A nanobody against a VapC family toxin

The surface this nanobody covers is a group of helices and neighbouring loops, where hydrophobic side chains lie among charged ones. It belongs to a bacterial VapC family toxin from a type II toxin-antitoxin system.

Target sequence: MEKVLIDSDILIYIGNNDRSIIELVKKLEERNQLSISIITEMEMLVGCRNKQEFQKLDKFLRRFNVVALNEYISEIAKDLVKKYYLSHGLEIPDALIASTAIHWKIPLLTKNKKDFKFIQNLELIEF

Starting nanobody: QVQLQESGGGLVQAGGSLRLSCAASEHVFSAPFMGWFRQAPGKEREFVAAIYTVINSTYYADSVKGRFTISRDNAKRTQYLQMSSLKPEDTAVYYCAAAKHGGRHDNPEAYDYWGQGTQVTVSS

This is the structural model for those sequences.
């Protein structure tokens, strides 16, 4: 089964019951394992204020496979920051998400294509 | 380039209601936190309301709890602040804001994008 890496913005649309994004993700899920970076998971966790919200978020995120970092992803992310921070403002979380996708050769689903479009070797899902 | 734009401010009698709107660009509307702050003349900007968008948790300043409601319309990429039972002390410029990263929802320094503000004046 192929995999898709889901960016934070897509998760927000799913959480807000956006019908078009939910339908798109359901179609993708038929043939793909839905995945998120551990960076994305951590970014969502730090938005929570108490254990009840942690539990609610964990329940929401349960359907996604969490992809961990490794030393190769870290090196790719560093190289992306060196290449794209000054030219395009590439931020560390996006660099780590992109490097996860590049390392495992997984396409990235995001509505913020302009934040990632300039990155070589990163495949974005067209929709 | 305007990424957040408030509207709906105006003059209203005490006890009245008003709904503020905040139109957001697609990029900013996908932020984990969106919120409202307000600033009266000579005072510091203060937290009013916020929503953690992925789990739809809402947060309110004690001074507005039970009177104000934050909500969103995804199709219009618009956030709303419904204000009821308005008091003269609610008079301020109201700002829409968004945070790209996690942090303190009630801390204005955690927010990366800000609108230009809309004036709300509550007369007695």
């Amino acid at each position: 089964m192929e995999k898709v890496l889901i960016d934070s913005d897509i998760l927000i649309y799913i959480g807000n019951n956006d019908r078009s994004i939910i339908e798109l993700v359901k179609k993708l899920e038929e043939r793909n394992q839905l995945s998120i970076s551990i960076i994305t998971e951590m970014e969502m966790l730090v938005g929570c204020r108490n254990k009840q919200e942690f539990q609610k978020l964990d329940k929401f995120l349960r359907r996604f496979n969490v992809v961990a970092l490794n030393e190769y992803i870290s090196e790719i992310a560093k190289d992306l920051v060196k290449k794209y921070y000054l030219s395009h403002g590439l931020e560390i979380p996006d660099a780590l998400i992109a490097s996860t996708a590049i390392h495992w050769k997984i396409p990235l689903l995001t509505k913020n294509k302009k934040d990632f479009k300039f990155i070589q070797n990163l495949e974005l899902i067209e929709f | 380039q305007v990424q957040l734009q408030e509207s709906g401010g105006g003059l209203v009698q005490a006890g009245g209601s008003l709904r503020l709107s905040c139109a957001a660009s697609e990029h900013v509307f996908s932020a984990p936190f969106m919120g409202w702050f307000r600033q009266a003349p000579g005072k510091e900007r203060e937290f009013v309301a916020a929503i953690y968008t992925v789990i739809n948790s809402t947060y309110y300043a004690d001074s507005v709890k039970g009177r104000f409601t934050i909500s969103r319309d995804n199709a219009k990429r618009t956030q709303y602040l419904q204000m009821s039972s308005l008091k003269p002390e609610d008079t301020a410029v109201y700002y829409c804001a968004a945070a790209k990263h996690g942090g303190r929802h009630d801390n204005p320094e955690a927010y990366d994008y800000w609108g230009q503000g809309t004036q709300v004046t509550v007369s007695s």

All structures and outcomes here come from computation, not experiment. Residues are numbered sequentially along each chain, without an antibody numbering scheme. Mutations are always in the binder, and each candidate is compared with the baseline, the best design so far.

What happens to binding if we go with F33Y in CDR1? It is predicted to improve. Phenylalanine rests against the target's G47, and tyrosine keeps that contact while hydrogen bonding to the G47 backbone. Glycine leaves its backbone accessible, which probably suits a ring carrying a hydroxyl. This candidate becomes the baseline.

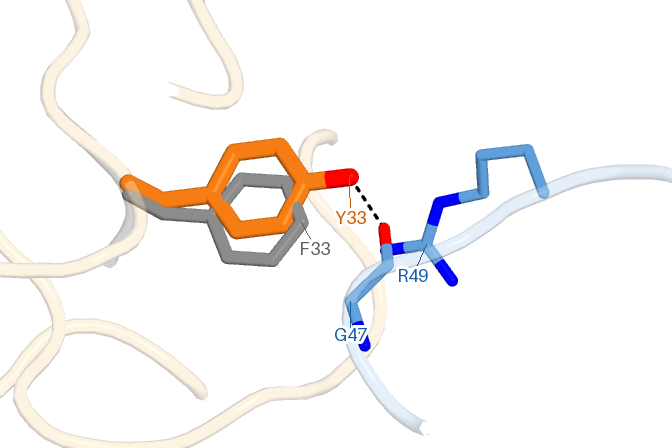
F33Y near the target's G47 and R49, with the old side chain gray, the new one orange and target residues blue. In every panel, a dashed line is a polar contact in that particular model; some don't hold up in repeat predictions, and the text doesn't count them.

Does E26R in CDR1 leave binding intact? No, it is predicted to impair it. The glutamate forms a salt bridge with the target's K111, so arginine plausibly replaces attraction with repulsion. No reliable pose emerges to confirm that, and E26 stays.

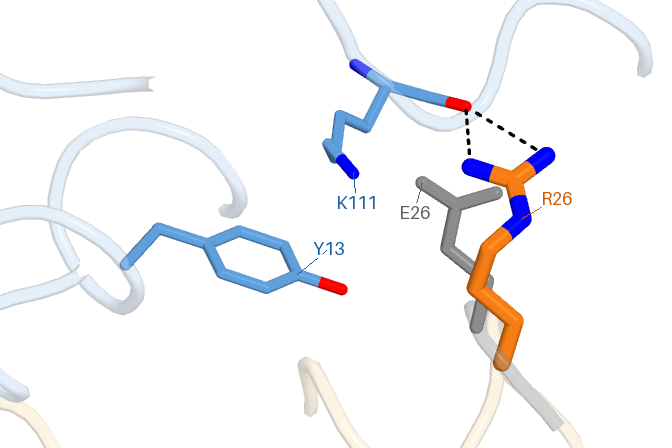
E26R with the target's Y13 and K111.

Should we expect H101R in CDR3 to change binding? Yes, the predicted change is for the better. Histidine only grazes the target's E43, E91 and P93. Arginine lies against P93 and forms salt bridges with E43, E91 and D94, so a long, positive side chain appears well matched to this acidic cluster. R101 is carried forward.

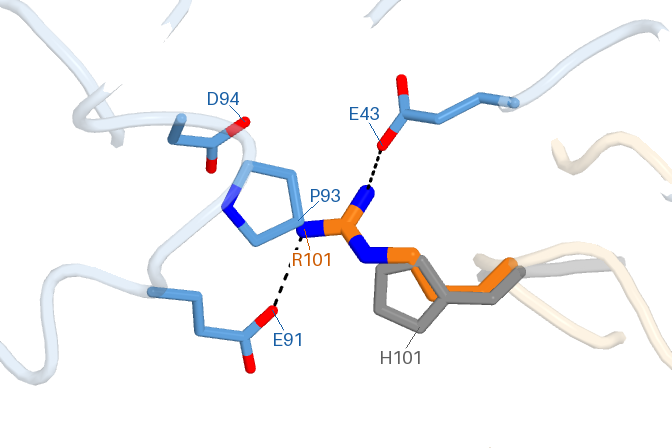
H101R with the target's E43, E91, P93 and D94.

Is P32Y in CDR1 likely to hurt the interaction? No, it is predicted to help. Proline contacts only the target's I12, whereas tyrosine also reaches E43 and M44. The larger ring probably covers more of this partly hydrophobic surface. Y32 joins the baseline.

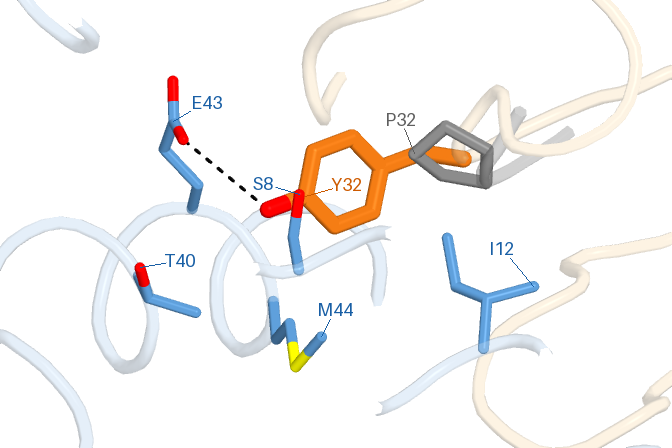
P32Y with the target's S8, I12, T40, E43 and M44.

Would S30H in CDR1 be expected to bind less well than the baseline? No, comparable binding is predicted. Serine sits against the target's D9 and Y13, while histidine contacts Y13 and N16. Both it and the binder's framework residue R72 hydrogen bond to N16. However, the binder's H27 lets go of the target's N112, and E26 stops packing against K111. Gains and losses seem to cancel, and the baseline stands.

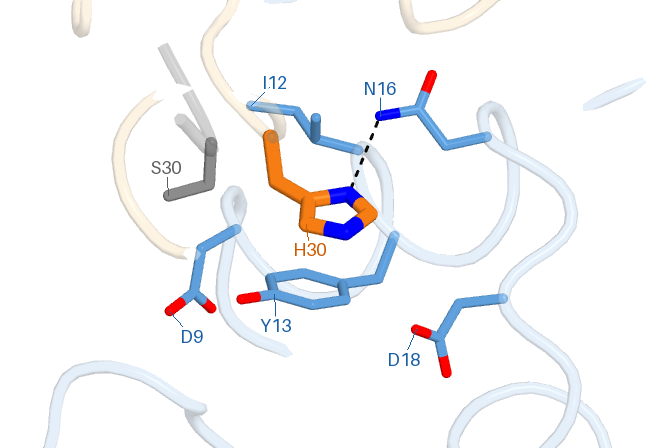
S30H with the target's D9, I12, Y13, N16 and D18.

What happens with Y52T in CDR2? Predicted binding gets much weaker. Tyrosine lies across the target's M44, G47 and C48 and hydrogen bonds to the M44 backbone. Threonine also has a hydroxyl, but seems too short to do either job and merely brushes G47. Y52 stays.

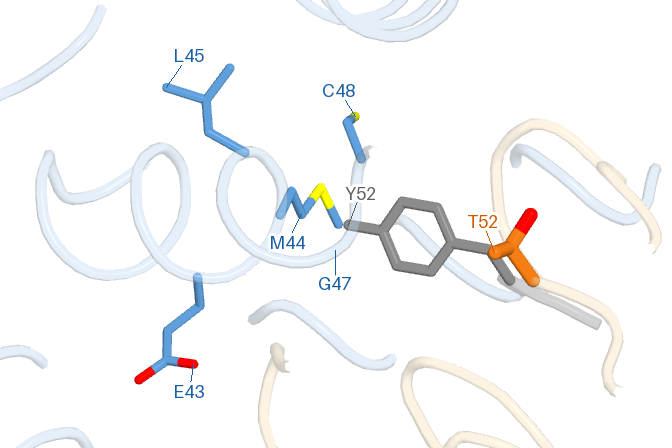
Y52T with the target's E43, M44, L45, G47 and C48.

Does N56Q in CDR2 leave binding intact? Yes, the prediction is essentially unchanged. Asparagine hydrogen bonds to the backbone of the target's G15. The longer glutamine bonds to N16 instead, while the binder's T53 loses its backbone bond to N16. This looks like an even exchange, and it is not adopted.

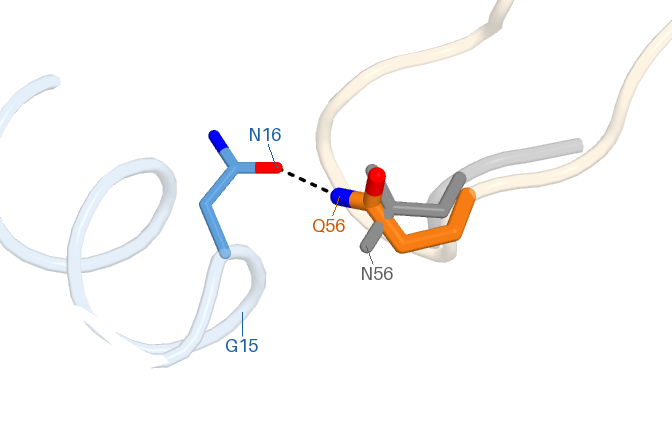
N56Q with the target's G15 and N16.

Should we expect S57K in CDR2 to change binding? Yes, the predicted change is for the worse. Serine hydrogen bonds to the target's E53. Lysine might seem a natural partner for a glutamate, but it hardly touches E53, perhaps because it is too long to place its charge there. S57 remains.

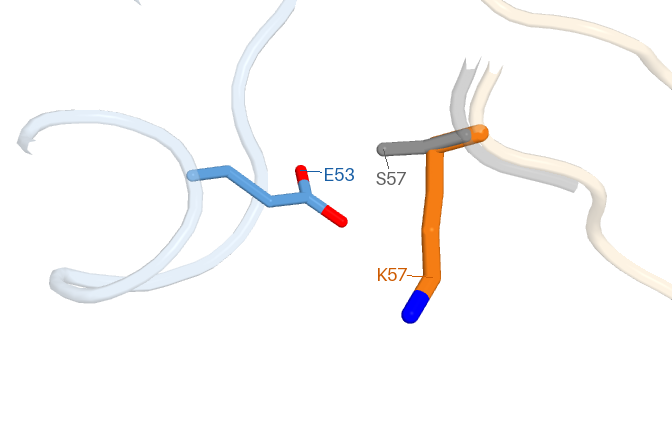
S57K with the target's E53.

Is R104F in CDR3 likely to hurt the interaction? Yes, a large loss is predicted. Neither arginine nor phenylalanine makes a consistent contact with the target, so the contacts do not explain this result. An effect on the loop's shape is one possibility. R104 is retained.

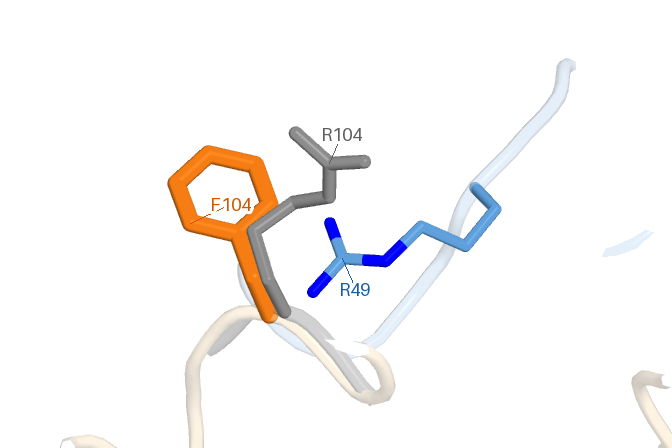
R104F with the target's R49.

Would Y32W in CDR1 together with Y52V in CDR2 be expected to bind less well than the baseline? Yes, predicted binding is much weaker. Both tyrosines normally contact the target's M44, and the candidate has no dependable pose. Valine may fall short as threonine did at 52, but tryptophan's share of the loss is unknown. Both tyrosines stay.

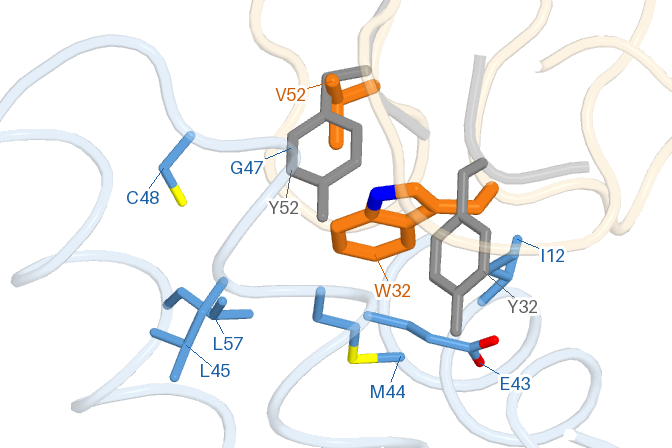
Y32W and Y52V with the target's I12, E43, M44, L45, G47, C48 and L57.

What happens if we combine S30G and Y33I in CDR1? Predicted binding falls sharply. Glycine largely gives up serine's contacts with the target's D9 and Y13, and isoleucine loses tyrosine's packing and hydrogen bond at G47. The binder's Y32 gains a bond to the target's M44 backbone, but CDR2 loses bonds to G15 and N16. Either mutation could be responsible, and neither is kept.

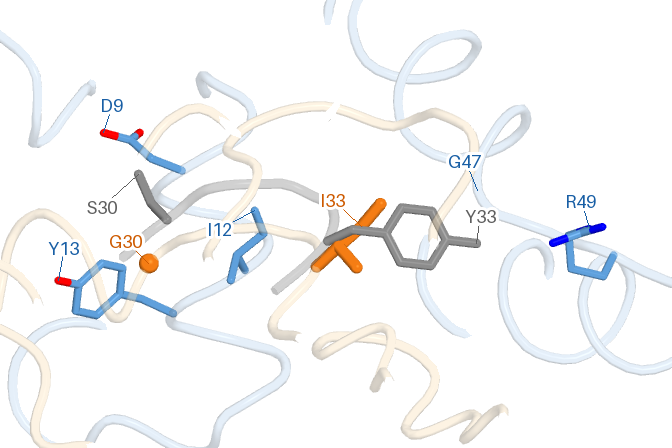
S30G and Y33I with the target's D9, I12, Y13, G47 and R49.

Does Y33K in CDR1 with Y59M in CDR2 leave binding intact? No, it is predicted to impair it severely. Lysine scarcely reaches the target's G47. Methionine still lies against the target's R49 but loses tyrosine's packing and hydrogen bond with E53. Losing two rings and their hydroxyls probably matters, though their effects cannot be separated. The baseline holds.

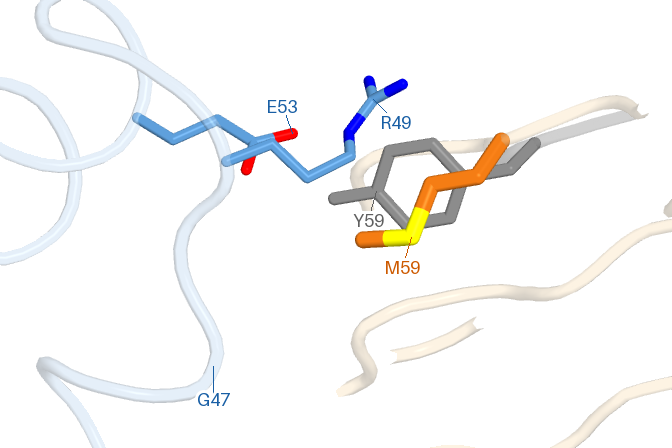
Y59M with the target's G47, R49 and E53.

Should we expect I55Q in CDR2 to change binding? Yes, it is predicted to worsen. Isoleucine nestles against the target's E53, K56 and L57, with a backbone hydrogen bond to K56. Glutamine bonds to the E53 backbone but loses that K56 bond and the L57 contact, and the binder's V54 leaves the target's F60. Despite its charged neighbours, this spot seems to prefer a hydrophobic side chain. I55 stays.

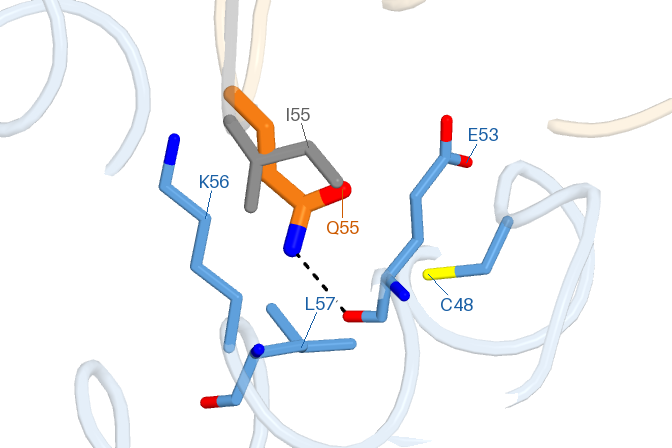
I55Q with the target's C48, E53, K56 and L57.

Is Y32F in CDR1 with G102S in CDR3 likely to hurt the interaction? No, predicted binding stays about the same. Phenylalanine keeps the contacts with the target's I12, E43 and M44 and adds S8, suggesting that the ring matters more than the hydroxyl. Where glycine made only glancing contact, serine touches the target's V46 and bonds to the E43 backbone. These additions bring no clear gain, and the pair is set aside.

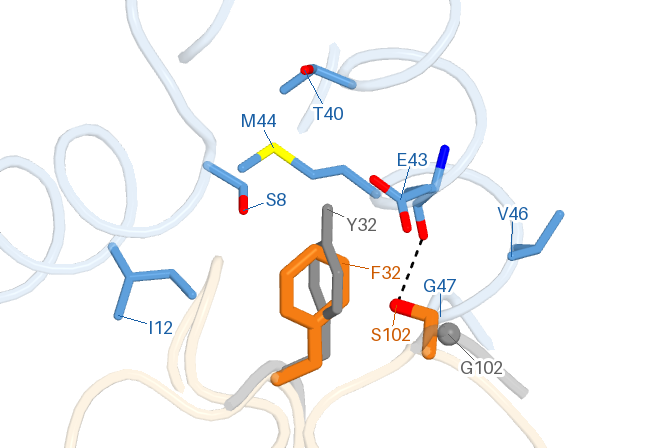
Y32F and G102S with the target's S8, I12, T40, E43, M44, V46 and G47.

Would S30H in CDR1 with T53S in CDR2 be expected to bind less well than the baseline? No, the pair is predicted to bind better. Histidine and the binder's R72 again bond to the target's N16, with the same losses at K111 and N112. Serine gives up threonine's backbone bond to N16, while the binder's E26 gains a bond to the target's Y13. Since S30H alone was neutral, T53S seems to contribute, perhaps only in this combination. Both are carried forward.

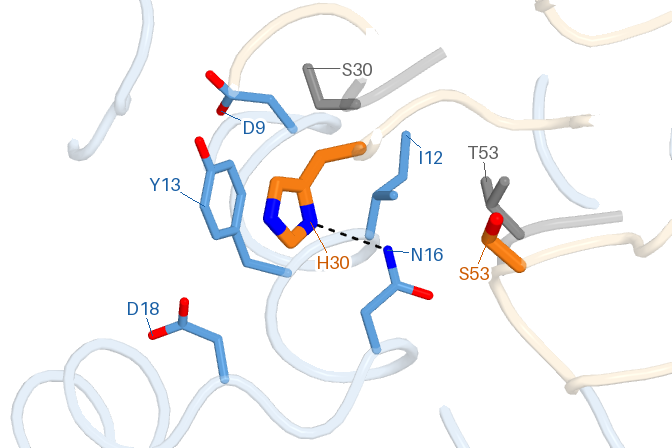
S30H and T53S with the target's D9, I12, Y13, N16 and D18.

What happens if we go with N56Q on this baseline? Binding is predicted to improve. Asparagine now has no stable target contact, while glutamine hydrogen bonds to both the target's G15 backbone and N16. Earlier it only swapped one bond for another, so its value apparently depends on its neighbours. Q56 is kept.

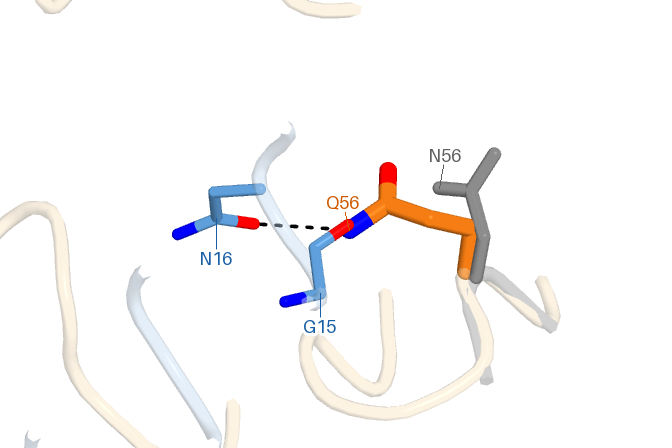
N56Q with the target's G15 and N16.

This candidate is the best overall, combining S30H, P32Y, F33Y, T53S, N56Q and H101R. Its interface is confidently modelled, and its predicted binding is far better than the starting nanobody's.

Final sequence: QVQLQESGGGLVQAGGSLRLSCAASEHVFHAYYMGWFRQAPGKEREFVAAIYSVIQSTYYADSVKGRFTISRDNAKRTQYLQMSSLKPEDTAVYYCAAAKRGGRHDNPEAYDYWGQGTQVTVSS

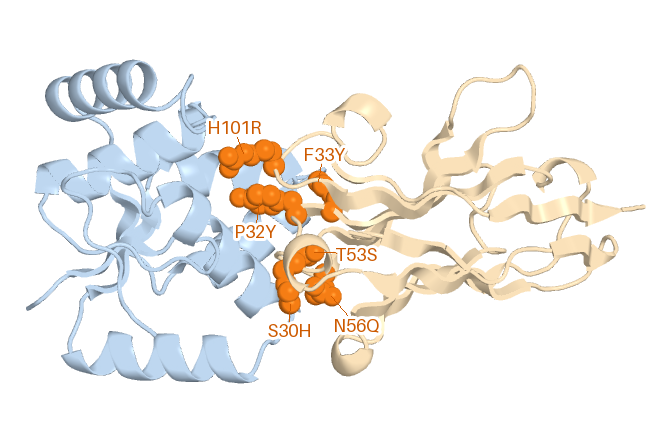
The final complex, with the target pale blue, the binder pale orange and side chains that differ from the start as orange spheres.

The predictions favor an aromatic core: a ring at binder position 32 over the target's I12 and M44, and tyrosines at 33 and 52 bonding to the backbones of G47 and M44. Beside it, they favor hydrophobic V54 and I55 against the target's F60 and L57, with small, polar S57 and aromatic Y59 bonding to E53. Charges do best as arginine at 101, facing the target's E43, E91 and D94, and glutamate at 26, facing K111. Around the target's N16, they favor H30, S53 and Q56 in combination.

They argue against shortening 52, making 55 polar, placing a positive residue at 26 or 57, and replacing R104 with phenylalanine. Removing the ring at 33 or 59 also looks risky, though those losses appear only in paired mutations.